A lone tyrosine was the only aromatic residue in a largely polar site on the target, a restriction endonuclease from Chromatium okenii.

Target sequence, possibly a single domain: MSPIQYEQYCAKILNHTGWRARTTVASGDQGADVFAEKNGIIVVIQCKLYYSANVGNKAVQEVYAAKGFYNAHKAFVVSNASYTNSACQLASKLGVFLIHHDDLNRLDSLLVSSAS

Starting minibinder, 94 residues: NPPPGVSYSFGVETADDLLDFVDALGEAGPNAERVAAAFAENFDERKVEDNLEKLPPEVAEFMAETVAPYEGNRVMRRMLEQLRRVIARKRAAQ

Predicted starting complex, target first:
Amino acid sequence: MSPIQYEQYCAKILNHTGWRARTTVASGDQGADVFAEKNGIIVVIQCKLYYSANVGNKAVQEVYAAKGFYNAHKAFVVSNASYTNSACQLASKLGVFLIHHDDLNRLDSLLVSSAS
Amino acid sequence: NPPPGVSYSFGVETADDLLDFVDALGEAGPNAERVAAAFAENFDERKVEDNLEKLPPEVAEFMAETVAPYEGNRVMRRMLEQLRRVIARKRAAQ
């Protein structure tokens, strides 16, 4: 699976669960791979498909910047891989969600539990 | 010496390069001095400062928190001083 196919896969899961989701890769856009909206909630998502590496601070910073650009309510990094301890700490500081792509089908429940 | 199967190499050409360094430093545990030494090989004060200016203040503050325990190292102290100046400028502009 290519990185572009992975982004499309993530967007497809969101569309199947009631989000209006689109990929952004063609525009060289603002640090997000997927933009999604449901019930007036806007989320931006950075997708990382890695086979032999952990997801680090770069992905967290990129999607945090995208959140600001798109004026989104929440930002996610989605990956098949594990996250570095540093990435987890930065994401906690910035309020960025770090998830596995298997969690995309329950994104709504993650947003409800994060009310604080 | 790096852990088996791992070698440390860091650029300073982009903000992403600096984020890669901070990732490695935060993961290094007892290897932090080796990570710092690898970073020092390409350290360029102007490039590092220019790239730190591109980051949100919250990210720069996180980087400073990660670097601060290692301020006994000369290069880490230089980077921490840069981070503190950059953060001060960003906060003053708010």

Every structure here was computed, and every verdict on binding is a prediction from a modelled interface, not a measurement.

The binder's helix 1 laid acidic side chains and a leucine across the target's Asn57, Lys58 and Thr84 region. Helix 4 reached that tyrosine, Tyr64, and the target's Leu90, Lys93 and Leu94. All mutations were made in the binder.

## Variant 1: two glutamates

Asparagine stood in place of Glu58, which had hydrogen-bonded to target Tyr64 and touched Leu94, and serine in place of Glu65, the salt-bridge partner of target Lys93. The predicted loss was large. No reliable binding mode emerged, perhaps because helix 4 had given up two polar anchors together.

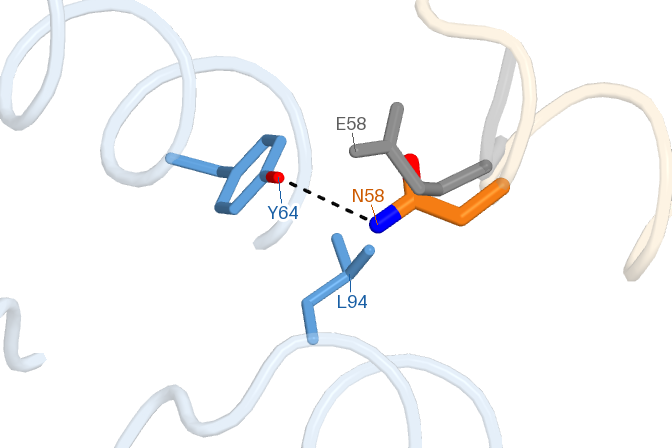
Asparagine (orange) in place of Glu58 (gray), with target Tyr64 and Leu94 (blue). These views use one predicted model apiece and draw its polar contacts as dashes; the text goes by what most predictions agree on, which may be fewer bonds.

## Variant 2: positions 16 and 61

Glutamate went in place of Asp16, which lay against target Lys58 near the like-charged Glu62, and glycine in place of Glu61, which grazed target Lys93. The variant ranked far lower than the start, and its placement was uncertain. Flexible glycine may have weakened helix 4.

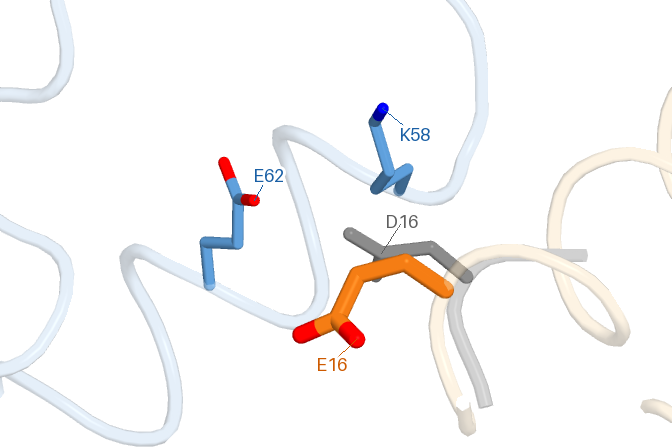
Glutamate in place of Asp16, with target Lys58 and Glu62.

## Variant 3: both contact helices

Helix 1 received arginine in place of Leu19, which rested on target Asn57, Lys58 and Gln61, and aspartate in place of Glu27, which hydrogen-bonded to the target backbone at Asn85 and Ser86. Helix 4 received asparagine in place of Glu58 again, and proline in place of Phe62, which covered target Ser86, Gln89, Leu90 and Lys93. Predicted affinity was far lower, with no convincing complex. A helix-breaking proline was one of several plausible causes.

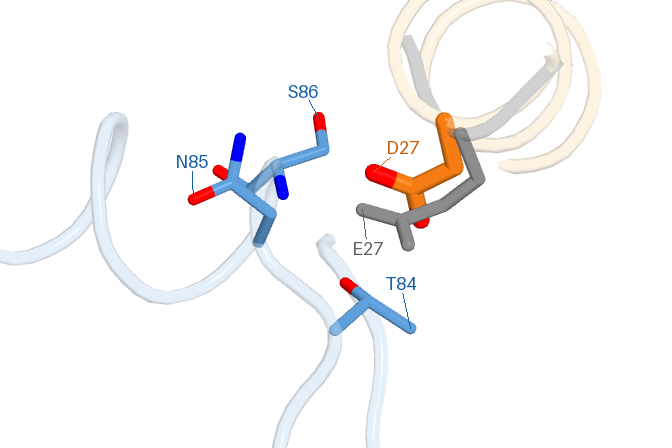
Aspartate in place of Glu27, overlaid on the earlier pose, with target Thr84, Asn85 and Ser86.

## Variant 4: positions 22 and 43

This variant carried isoleucine in place of Val22, which brushed target Asn57 and Ser86, and tyrosine in place of Phe43, a loop residue without lasting target contact. It brought a predicted gain and became the best design so far. Neither new residue added contacts, but binder Glu58 now also leaned on target Tyr64, suggesting a subtle repositioning. Both mutations were carried forward.

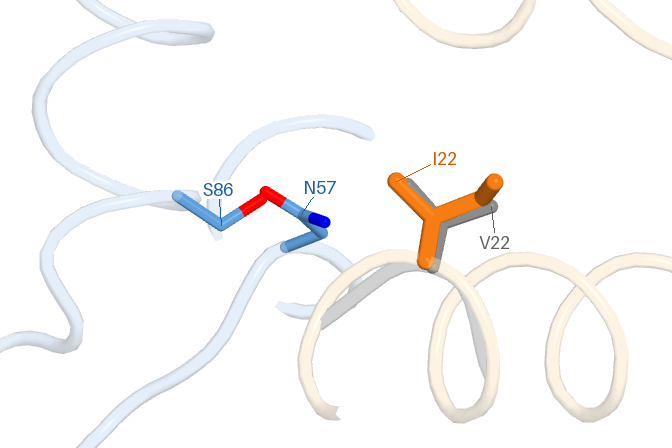
Isoleucine in place of Val22, with target Asn57 and Ser86.

## Variant 5: three nonpolar residues and an aspartate

Proline went in place of Leu19, tyrosine in place of Asp20, and threonine in place of both Ile22 and Phe62. Asp20 had formed a salt bridge with target Lys58, while Leu19 and Phe62 supplied broad packing. The combination was predicted to impair binding severely. It found no dependable orientation, plausibly because proline distorted helix 1 while nonpolar surface was lost.

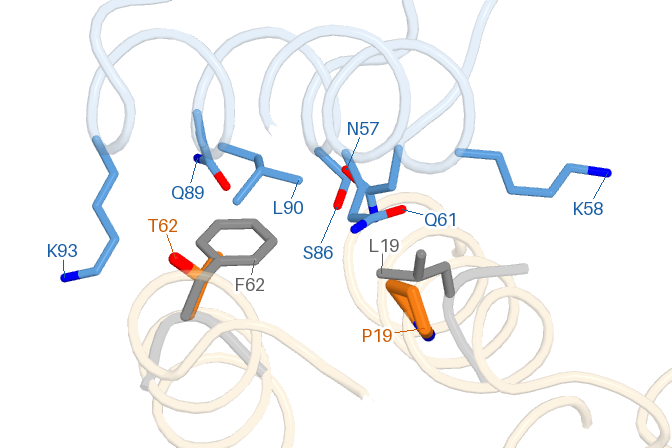
Threonine in place of Phe62 and proline in place of Leu19, overlaid on the earlier pose, with target Asn57, Gln61 and Leu90.

## Variant 6: two aspartates

Glutamate in place of Asp16, beside target Lys58, accompanied phenylalanine in place of Asp23. That aspartate had nestled against target Gly56 and Asn57, hydrogen-bonding to the Asn57 backbone and to Thr84. A large predicted loss followed, leaving the complex unresolved. A bulky ring lacking polar atoms probably could not serve this niche.

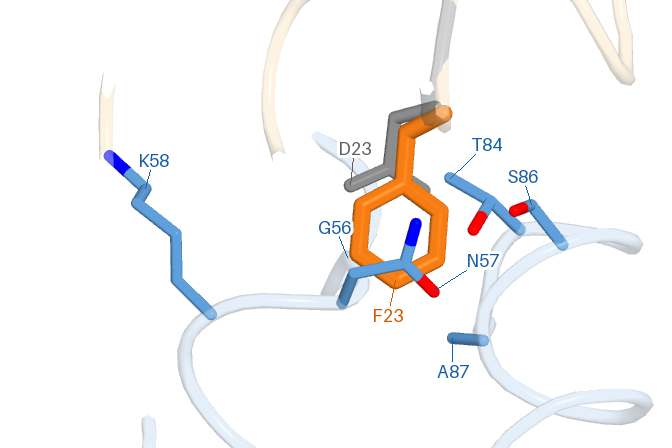
Phenylalanine in place of Asp23, overlaid on the earlier pose, with target Gly56, Asn57 and Thr84.

## Variant 7: positions 55 and 65

Lysine stood in place of Leu55, which touched target Gln61, and aspartate in place of Glu65, the partner of target Lys93. These mutations were expected to reduce affinity sharply. Lys55 hydrogen-bonded to Gln61, but Asp65, probably too short, lost its contact. Binder Glu61 took over Lys93 and binder Asp23 gained a hydrogen bond to target Asn57, while binder Glu27 lost its packing against target Asn85 and its bond to the Ser86 backbone. The new polar contacts apparently did not compensate.

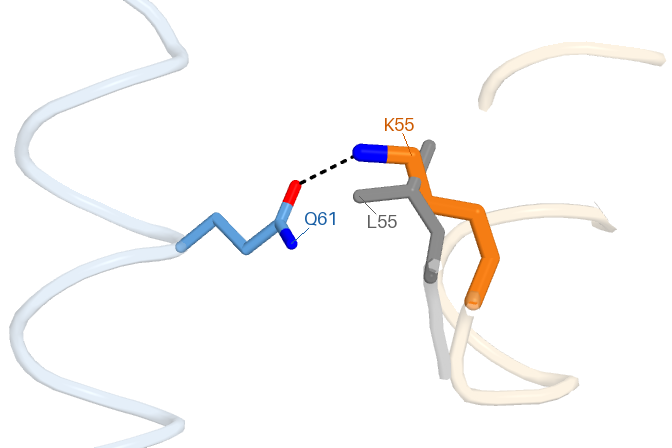
Lysine in place of Leu55, with target Gln61.

## Variant 8: Asp20 and the loops

Glutamate went in place of Asp20, the partner of target Lys58, and alanine in place of Pro56, which rested on target Tyr64. Serine stood in place of both Asp44 and Gly72, outside the interface. The variant ranked lower. Glu20 let go of Lys58, Ala56 only skimmed Tyr64, and binder Leu19 and Glu58 stopped packing against Lys58 and Tyr64, respectively. Both patches seemed to loosen.

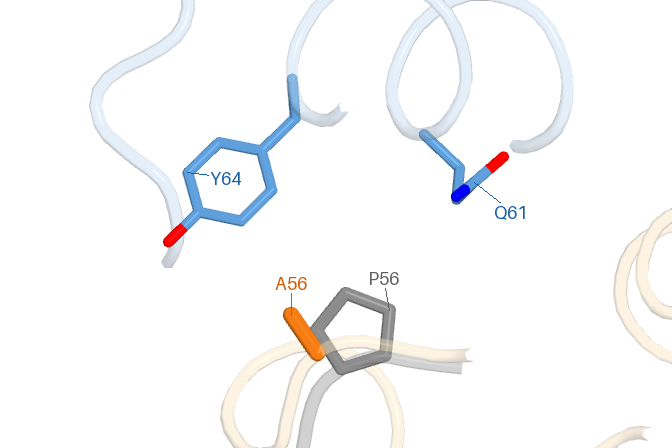
Alanine in place of Pro56, with target Gln61 and Tyr64.

## Variant 9: outside the interface

The mutations were glutamate in place of Val6, leucine in place of Ala60, alanine in place of Arg74 and threonine in place of Val75. None of the old residues touched the target consistently. Predicted affinity was higher, and all four mutations passed into the new best design so far. They made no stable contacts either, although binder Asp23 gained a hydrogen bond to target Asn57. An indirect effect through the fold was possible, but no single mutation could be credited.

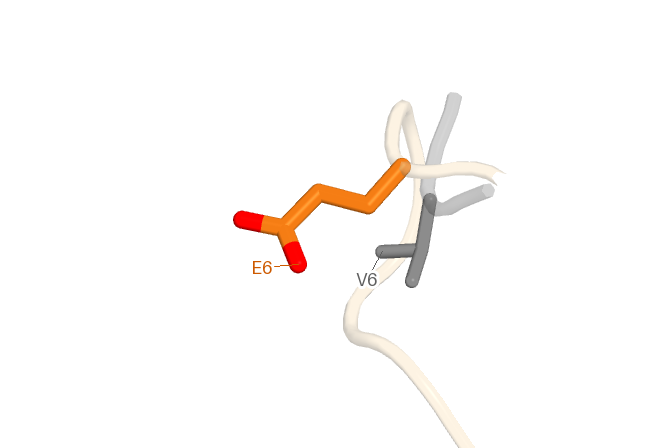
Glutamate in place of Val6, with no target residue close enough to draw.

## Variant 10: positions 22 and 62

Valine returned in place of Ile22, which grazed target Asn57 and Ser86, with aspartate in place of Phe62, the ring over target Leu90. The pair ranked far lower and could not be placed reliably. A small charged group was probably a poor match for Leu90 and the hydrocarbon stem of target Lys93.

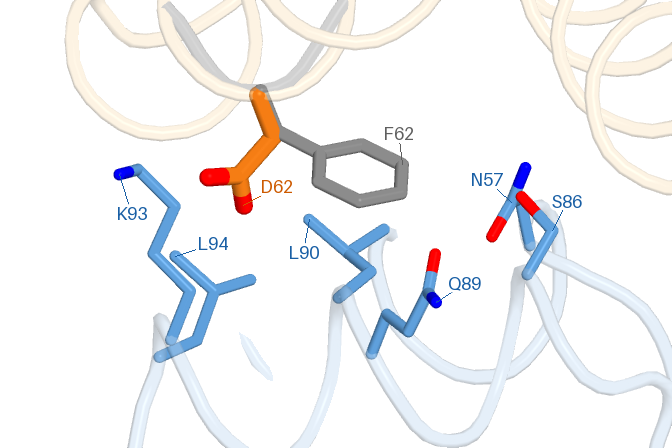
Aspartate in place of Phe62, overlaid on the earlier pose, with target Gln89, Leu90 and Lys93.

## Variant 11: helix 1 and two outlying positions

Glutamate stood in place of Asp20, beside target Lys58, and valine in place of Ile22, near target Asn57. Outside the interface came glutamate in place of Ser7 and arginine in place of Glu81. The result was a predicted loss. Glu20 kept the salt bridge without the packing, Val22 remained marginal, and binder Asp23 traded its added Asn57 bond for packing against target Thr84. As in variant 8, glutamate may have been too long for position 20.

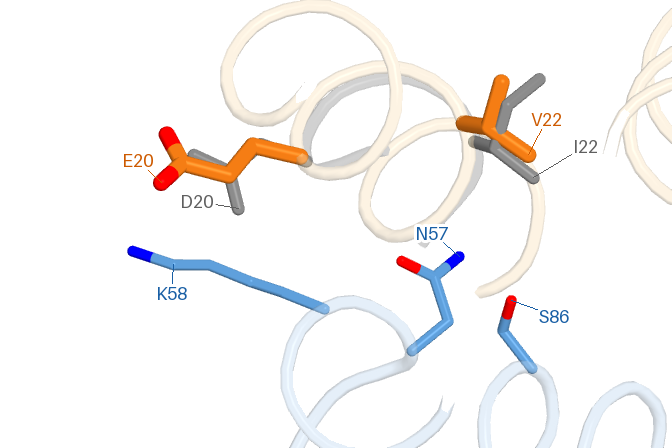
Glutamate in place of Asp20 and valine in place of Ile22, with target Asn57, Lys58 and Ser86.

## Variant 12: positions 16 and 23

Isoleucine in place of Asp16, next to target Lys58, joined glutamine in place of Asp23, which bridged target Asn57 and Thr84. This was expected to reduce affinity greatly. No clear binding mode remained, possibly because the longer, neutral glutamine could not reproduce that bridge.

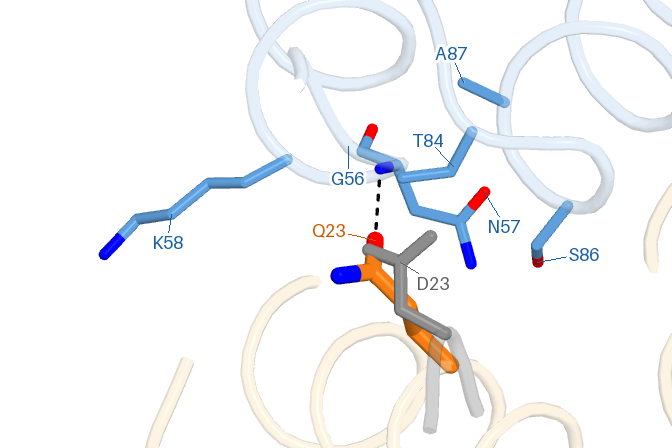
Glutamine in place of Asp23, with target Gly56, Asn57 and Thr84.

## Variant 13: four carboxylates

Asparagine in place of Asp23 and serine in place of Glu27 altered the residues that bonded to the target backbone. Leucine in place of Glu61 and valine in place of Glu65 altered those near target Lys93. Predicted affinity was much lower, and the docking was uncertain. Removing four charges probably weakened both hydrogen bonding and ion pairing.

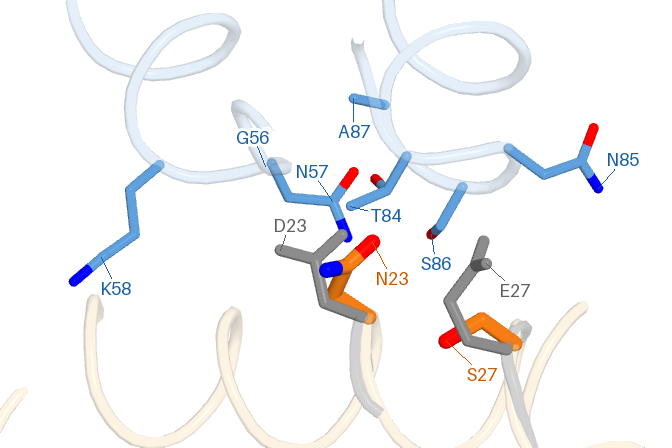
Asparagine in place of Asp23 and serine in place of Glu27, overlaid on the earlier pose, with target Asn57, Thr84 and Asn85.

## Variant 14: positions 23 and 59

Glutamine again stood in place of Asp23, the link to target Asn57 and Thr84, now with phenylalanine in place of Val59, which sat against target Gln61 and Leu94. The predicted loss was large, with no trustworthy arrangement. Crowding by the ring may have compounded the missing carboxylate.

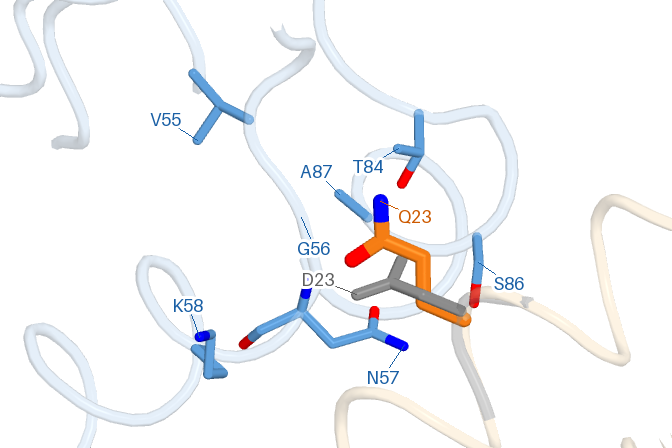
Glutamine in place of Asp23, with target Val55, Gly56, Asn57 and Thr84.

## Variant 15: Asp16 and the periphery

Glutamate went in place of both Ser9 and Asp16, serine in place of Ala28, and valine in place of Thr75. Only Asp16 had steadily touched the target, at Lys58. The set was predicted to impair binding. Glu16 still lay against Lys58 near target Glu62, and the others stayed out of contact, so the contacts did not explain the result.

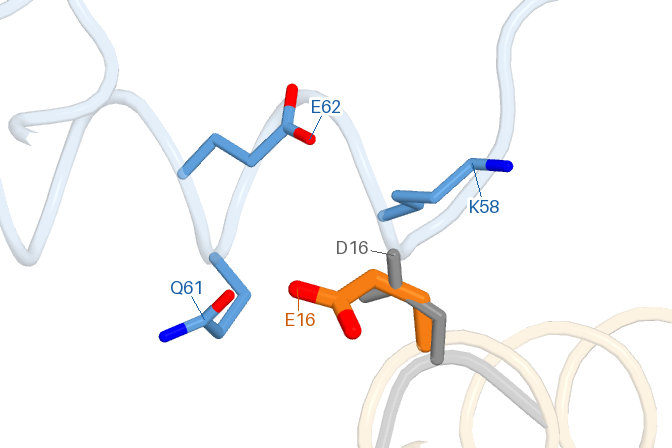
Glutamate in place of Asp16, with target Lys58, Gln61 and Glu62.

## Variant 16: the face of helix 1

Lysine in place of Asp16, asparagine in place of Leu19, leucine in place of Asp20 and glutamine in place of Asp23 rewrote the surface that met target Asn57 and Lys58. The variant ranked far lower, without a credible complex. Removing three acids and adding a positive charge near Lys58 likely spoiled the electrostatic match.

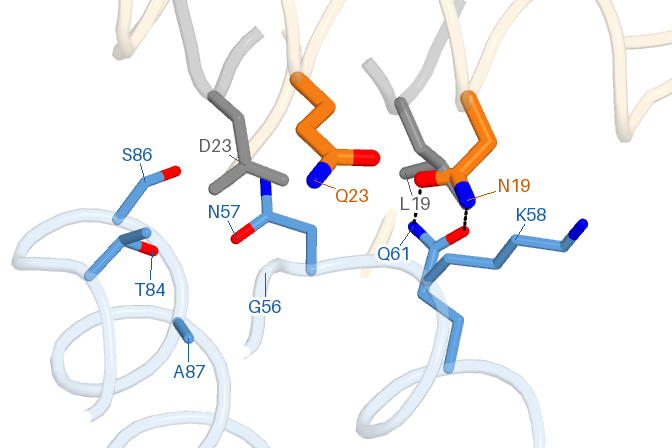
Glutamine in place of Asp23 and asparagine in place of Leu19, with target Asn57, Lys58, Gln61 and Thr84.

## What the predictions favored

Variant 9 was the best overall and ranked far higher than the start. It carried Glu6, Ile22, Tyr43, Leu60, Ala74 and Thr75, while retaining every principal contact residue.

Final sequence: NPPPGESYSFGVETADDLLDFIDALGEAGPNAERVAAAFAENYDERKVEDNLEKLPPEVLEFMAETVAPYEGNATMRRMLEQLRRVIARKRAAQ

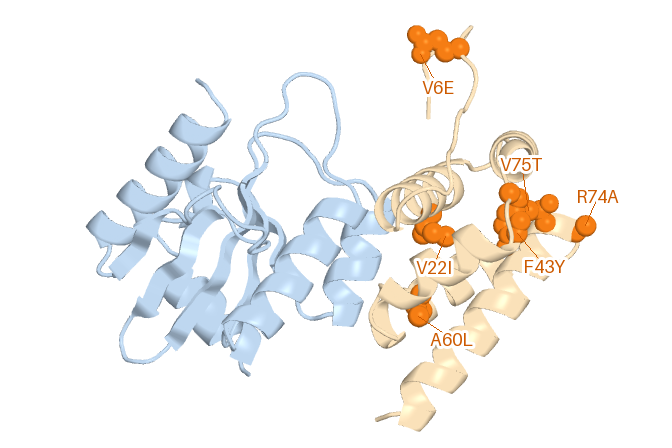
The final complex, with the target pale blue, the binder pale orange and side chains that differ from the start as orange spheres.

On binder helix 1, the predictions favored carboxylates of particular lengths: Asp23 for target Asn57 and Thr84, Glu27 for the target backbone at Asn85 and Ser86, and Asp16 and Asp20 beside target Lys58. On helix 4, they favored glutamates at 58 and 65, reaching target Tyr64 and Lys93. Nonpolar packing came from binder Leu19, Leu55 and Val59 around target Gln61, binder Pro56 on Tyr64, and binder Phe62 over target Leu90.

Because mutations always came in groups, each preference remained an inference. The predictions disfavored variants that neutralized or resized these acids, replaced the Phe62 ring, or put proline or glycine into the contact helices. Predicted gains came from keeping the contact residues and adjusting the binder around them.